The target is an antibiotic biosynthesis monooxygenase from Actinomycetota. Its binding site combines a helical surface with neighbouring strands and a loop, and the binder is a 121-residue nanobody.

Target sequence: MDAGQAFGFLVTLEAIPGRQHDVIEFLKKARQLVEAEHGTRTWYAFRSGSTTFGIFDTFDTADDRGVHLHGEVRAALEEFGDELFSAPPVITPVEVLGSKPRT

Starting nanobody: DVQLVESGGGLVQAGGSLRLSCAASGFTRPTVYEYWGRQAPGKGREWVSGIWYKEEELAYASSVKGRFTISRDNAKNTLYLQMNNLKPEDTALYYCARIVGRHPIRFRTYWGQGTQVTVSS

All structures here, and all judgements of whether binding rises, falls or holds, are computed rather than measured. Numbering runs sequentially along each chain, not by an antibody scheme, and residues belong to the binder unless marked as the target's.

At the start, Y33, Y35 and W47 gather around target H70, while W52 lies against target F9, L69 and P93. E57 and K65 form salt bridges with target R65 and D63, respectively. Each mutant is made from, and compared with, the best design so far, called the baseline.

## Mutant 1

How is binding affected by E57->L?

Prediction: Very negatively. In CDR2, E57 rests against target F7 and A62 and pairs with target R65. With leucine, no reliable complex emerges. A bulky, nonpolar side chain may be a poor neighbour for that arginine. The baseline stays.

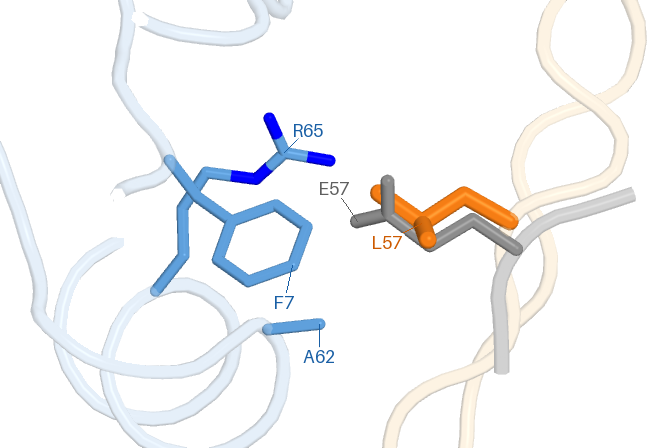
E57->L beside target F7, A62 and R65, with the old side chain gray, the new one orange and target residues blue. Only one of the repeated predictions is pictured each time, with dashes for its possible hydrogen bonds; a bond that most other predictions lack is treated as absent in the text.

## Mutant 2

What is the binding outcome of P104->L?

Prediction: Improved binding. This CDR3 position trades a glancing contact with target P88 for one with target I91. Such light contacts explain little, though leucine may suit the nonpolar strand surface or free a backbone that proline restricts. P104->L joins the baseline.

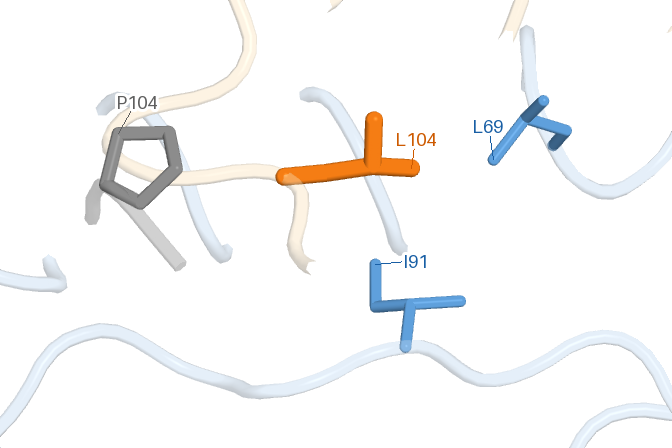
P104->L near target L69 and I91, with the old binder laid onto the new pose.

## Mutant 3

What happens to binding when the nanobody carries I99->P + V100->A?

Prediction: Binding probably improves. Neither CDR3 position steadily touches the target, before or after. However, I105 gains contacts with target L77, E78 and P89, while E57 loses its contact with target A62. The pair may reshape the loop, though their separate roles are unknown. Both are carried forward.

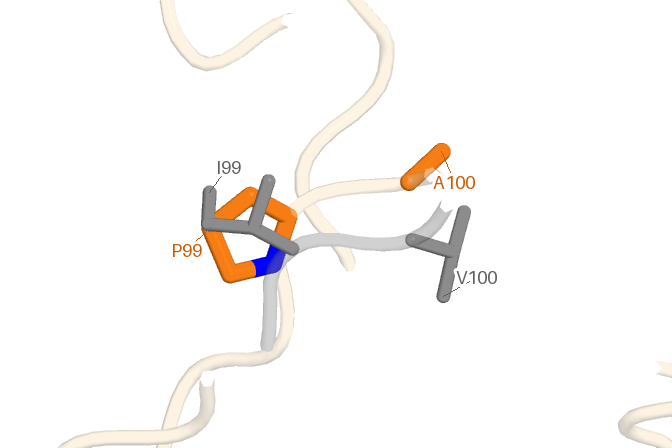
I99->P + V100->A, with no target residue close enough to draw.

## Mutant 4

What does L104->F do to binding?

Prediction: Nothing notable; binding holds steady. L104 now lies against target L69 and I91, and its backbone hydrogen-bonds to target R74. Phenylalanine only grazes target I91, I105 loses contact with target L77, and R106 loses a salt bridge to target D82. These losses leave the level outcome unexplained. Leucine stays.

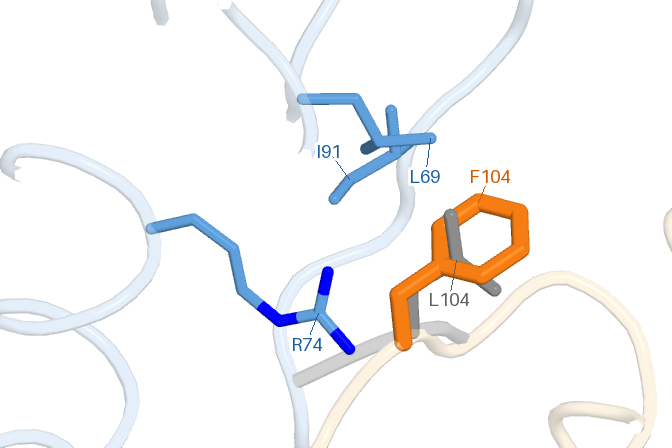
L104->F beside target L69, R74 and I91.

## Mutant 5

How is binding affected by E57->S + L104->P + F107->L?

Prediction: Very negatively. In the baseline, E57 pairs with target R65, L104 meets target L69, R74 and I91, and F107 in CDR3 has no steady partner. The mutant cannot be placed reliably. Returning to proline is a plausible cause, given mutant 2, but is not isolated here. None of the mutations is kept.

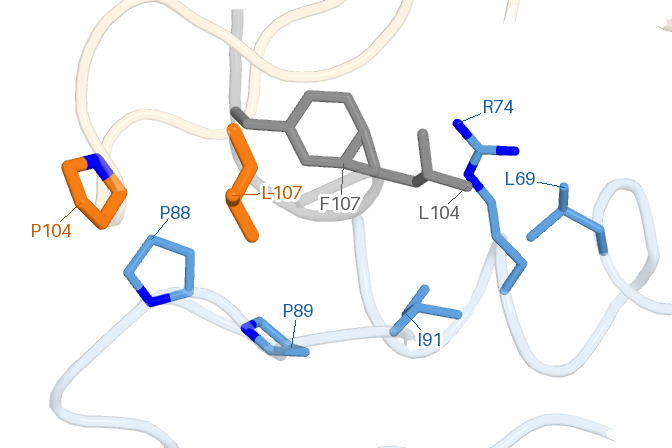
L104->P + F107->L laid onto the baseline pose, near target L69, R74, P88, P89 and I91.

## Mutant 6

How would you characterise the binding outcome of W52->R + E55->D + H103->S?

Prediction: Severely impaired binding. In CDR2, W52 covers target F9, L69 and P93, and E55 brushes that proline. In CDR3, H103 contacts target P88 and V90 and hydrogen-bonds to the backbone of target P89. The mutant has no dependable pose, perhaps because it strips rings from two largely nonpolar patches. The baseline stands.

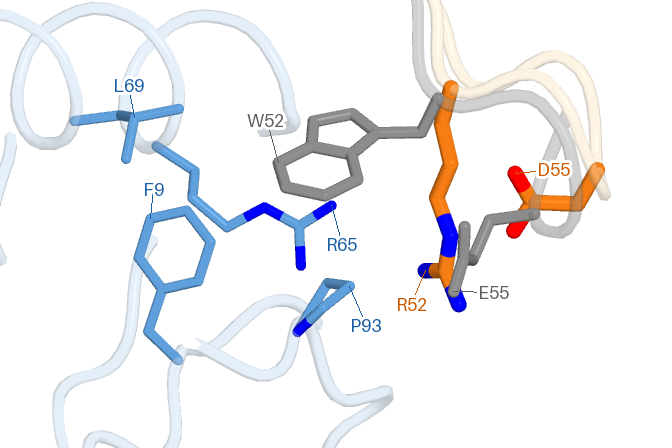
W52->R + E55->D laid onto the baseline pose, near target F9, R65, L69 and P93.

## Mutant 7

What happens to binding when the nanobody carries A59->N?

Prediction: Binding probably deteriorates sharply. A59 in CDR2 sits against target A62. Asparagine hydrogen-bonds to that residue's backbone and reaches target G66. Meanwhile E57 regains target A62, and R106 loses its salt bridge to target D82. The contacts do not readily explain so large a drop, but burying a bigger, polar group against the helix may cost more than a hydrogen bond repays. Alanine stays.

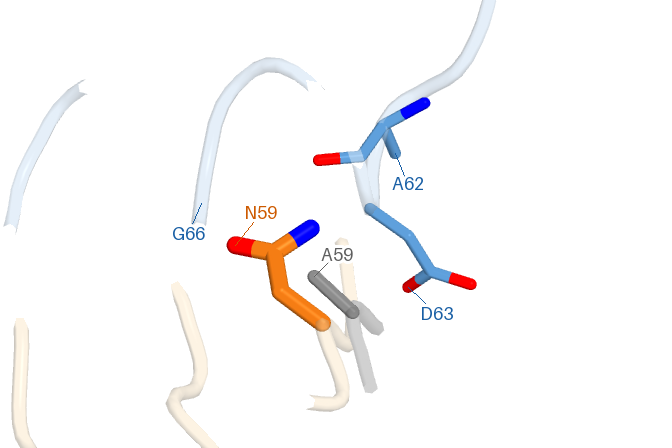
A59->N beside target A62, D63 and G66.

## Mutant 8

What does W52->S + R102->S + I105->V do to binding?

Prediction: It greatly weakens binding. Beforehand, W52 covers the patch around target F9, R102 in CDR3 skims target I91, T92 and P93, and I105 nestles among target R74, L77, E78 and P89. All three side chains shrink, and no convincing complex results. Lost nonpolar surface at 52 or 105 is a likely reason. The baseline is unchanged.

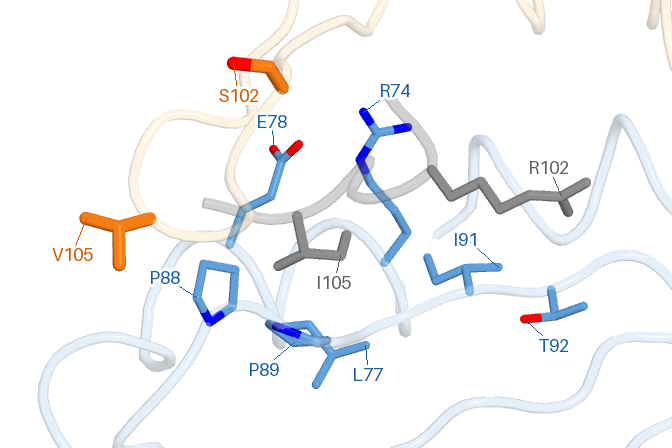
R102->S + I105->V laid onto the baseline pose, near target residues including R74, L77, E78, P89 and I91.

## Mutant 9

How is binding affected by E57->Y?

Prediction: Very negatively. Glutamate touches target F7 and pairs with target R65, whereas tyrosine leaves the pose uncertain. As with leucine, the charge is gone and a bulky group takes its place, so crowding could matter as much as the missing salt bridge. The mutation is dropped.

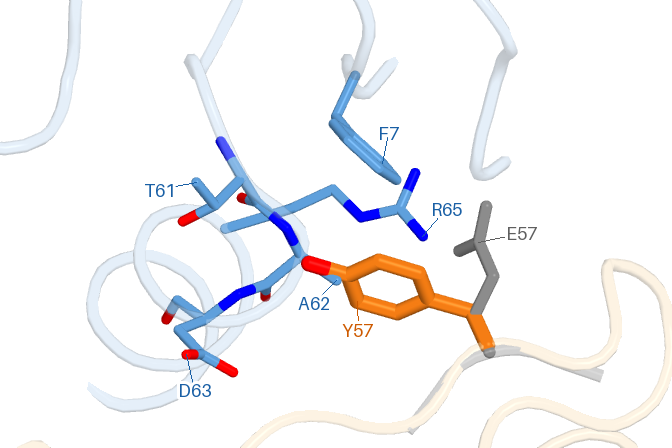
E57->Y laid onto the baseline pose, near target F7, T61, A62, D63 and R65.

## Mutant 10

What is the binding outcome of E55->F + F107->D?

Prediction: Severely impaired binding. F55 settles against target P93, which glutamate only brushes, and position 107 has no steady contact in either form. Contacts alone do not account for the result. Removing an acid at 55 or adding one at 107 might upset local electrostatics or loop shape. Neither is kept.

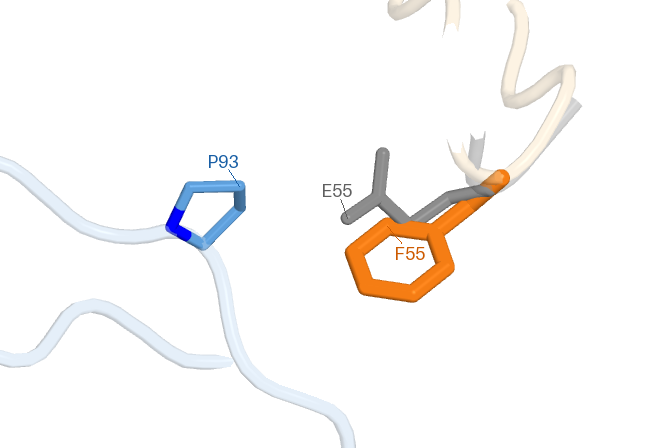
E55->F beside target P93.

## Mutant 11

What happens to binding when the nanobody carries Y33->F + L104->I?

Prediction: Binding probably deteriorates sharply. Y33 in CDR1 lies against target L69 and H70 and hydrogen-bonds to the histidine, while L104 meets target L69, R74 and I91. The mutant yields no trustworthy pose. Phenylalanine lacks tyrosine's hydroxyl, and isoleucine branches closer to the backbone than leucine, so either small change could be responsible. The baseline stays.

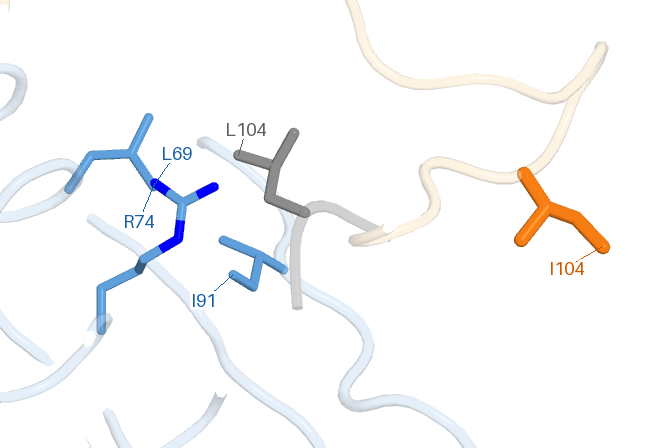
L104->I laid onto the baseline pose, near target L69, R74 and I91.

## Mutant 12

What does W52->R + R106->D do to binding?

Prediction: It greatly weakens binding. A charged side chain replaces the tryptophan on target F9, L69 and P93, and an acid replaces the CDR3 arginine paired with target D82. No reliable pose is found. Both changes look chemically unfavourable. Every mutant lacking W52 so far fares badly, although each carries other mutations too. The pair is discarded.

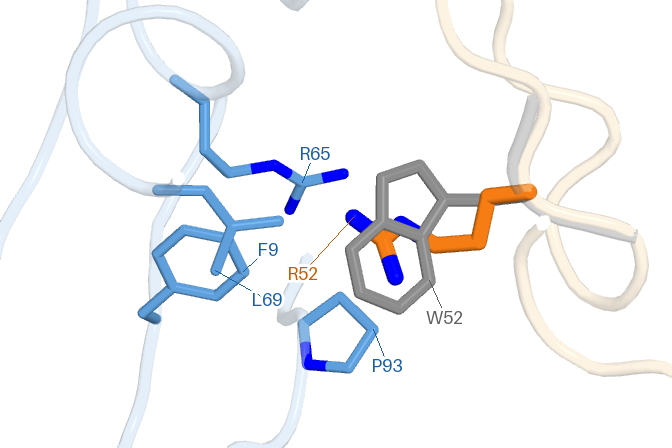
W52->R laid onto the baseline pose, near target F9, R65, L69 and P93.

## Mutant 13

How is binding affected by L58->H + F107->Y?

Prediction: It isn't, really. Position 58 in CDR2 only grazes target A62 and D63 with either side chain, and neither ring at 107 finds a steady partner. E57 gains contact with target A62, while W52 loses target L69. Both substitutions may be tolerated because they engage the target so little. Neither is carried forward.

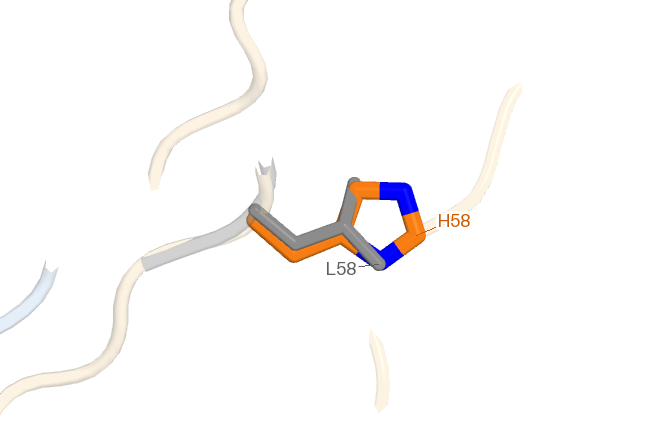
L58->H, with no target residue close enough to draw.

## Mutant 14

How would you characterise the binding outcome of E57->S + F107->L + T109->N?

Prediction: Improved binding. Unlike phenylalanine, L107 fits against target L69, H70 and R74. S57 only skims target F7, A62 and R65, but E55 takes over the salt bridge to that arginine. Position 109 in CDR3 has no steady contact before or after. The backbone of H103 gains a hydrogen bond to that of target I91, and the backbone of I105 gains one to target R74, while R106 loses its pairing with target D82.

Better seating of CDR3 may explain the gain, though no single mutation can take the credit. Mutant 5 shares S57 and L107, so its poor result points to P104, the absence of N109, or both. All three mutations enter the baseline.

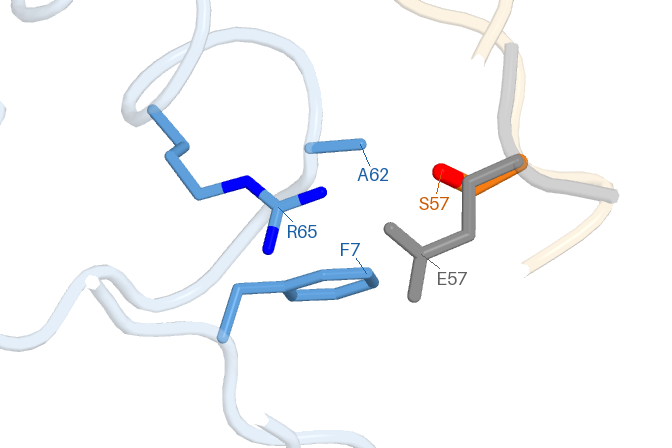
E57->S beside target F7, A62 and R65.

## Mutant 15

What happens to binding when the nanobody carries R106->F?

Prediction: Binding probably deteriorates. R106 rests on target E78, and phenylalanine extends this contact to target H70 and R74. H103, L104 and I105 also gain contacts with target V90, L69 and P88, respectively. However, the backbone hydrogen bonds of H103 and I105 disappear, and I105 leaves target L77. The added packing apparently fails to make up for these losses. Arginine stays.

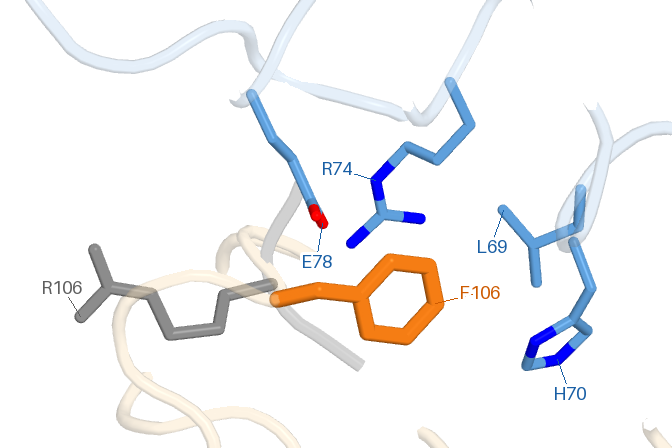
R106->F beside target L69, H70, R74 and E78.

## Mutant 16

What does V32->T + L104->P + I105->T do to binding?

Prediction: It greatly weakens binding. Position 32 in CDR1 has no steady contact either way, and proline at 104 loses leucine's contact with target I91. Whereas I105 bonds to target R74 and lies against target L77, E78, P89 and I91, threonine only brushes the last two. The pose shifts: H103 loses its backbone bond, R106 leaves target E78, and L107 trades target L69 for target E78. A stiffer, more polar loop probably fits this surface poorly. None is kept.

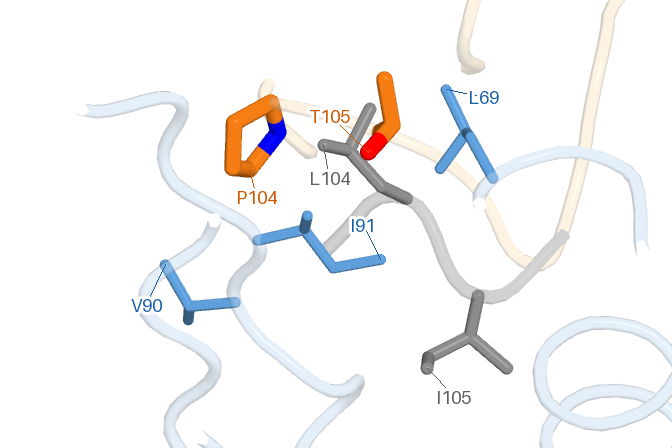
L104->P + I105->T near target L69, V90 and I91, with the old binder laid onto the new pose.

## The final design

Mutant 14 is the best of the series, with predicted binding far better than the start. It carries E57->S + I99->P + V100->A + P104->L + F107->L + T109->N.

Final sequence: DVQLVESGGGLVQAGGSLRLSCAASGFTRPTVYEYWGRQAPGKGREWVSGIWYKEESLAYASSVKGRFTISRDNAKNTLYLQMNNLKPEDTALYYCARPAGRHLIRLRNYWGQGTQVTVSS

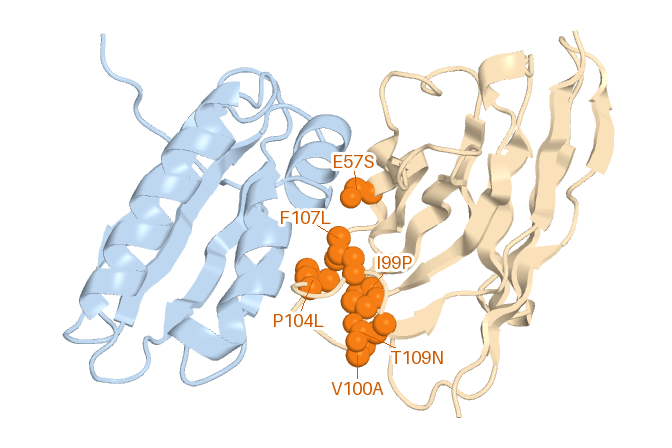
The whole final complex, with the target pale blue, the binder pale orange and side chains that differ from the start as orange spheres.

Against this target, the predictions favour an aromatic core: Y33, Y35 and W47 around target H70, and W52 over target F9, L69 and P93. Beside it, E55 and K65 complement the charges of target R65 and D63, and the backbone of Y60 bonds to that aspartate. These roles are inferred from modelled contacts, since none of these residues is mutated alone. Position 59 favours a small alanine, while 57 accepts glutamate, or serine when E55 supplies the salt bridge.

In CDR3, the predictions favour aliphatic side chains at 104, 105 and 107, covering the surface around target L69, L77, P89 and I91. They also favour arginine at 106 beside target E78, the P99 and A100 pair, and a backbone able to hydrogen-bond to target I91 and R74.

They disfavour leucine or tyrosine at 57, asparagine at 59, proline at 104 and phenylalanine at 106, as well as the tested combinations that replace Y33 or W52, shrink I105, or pair F55 with D107.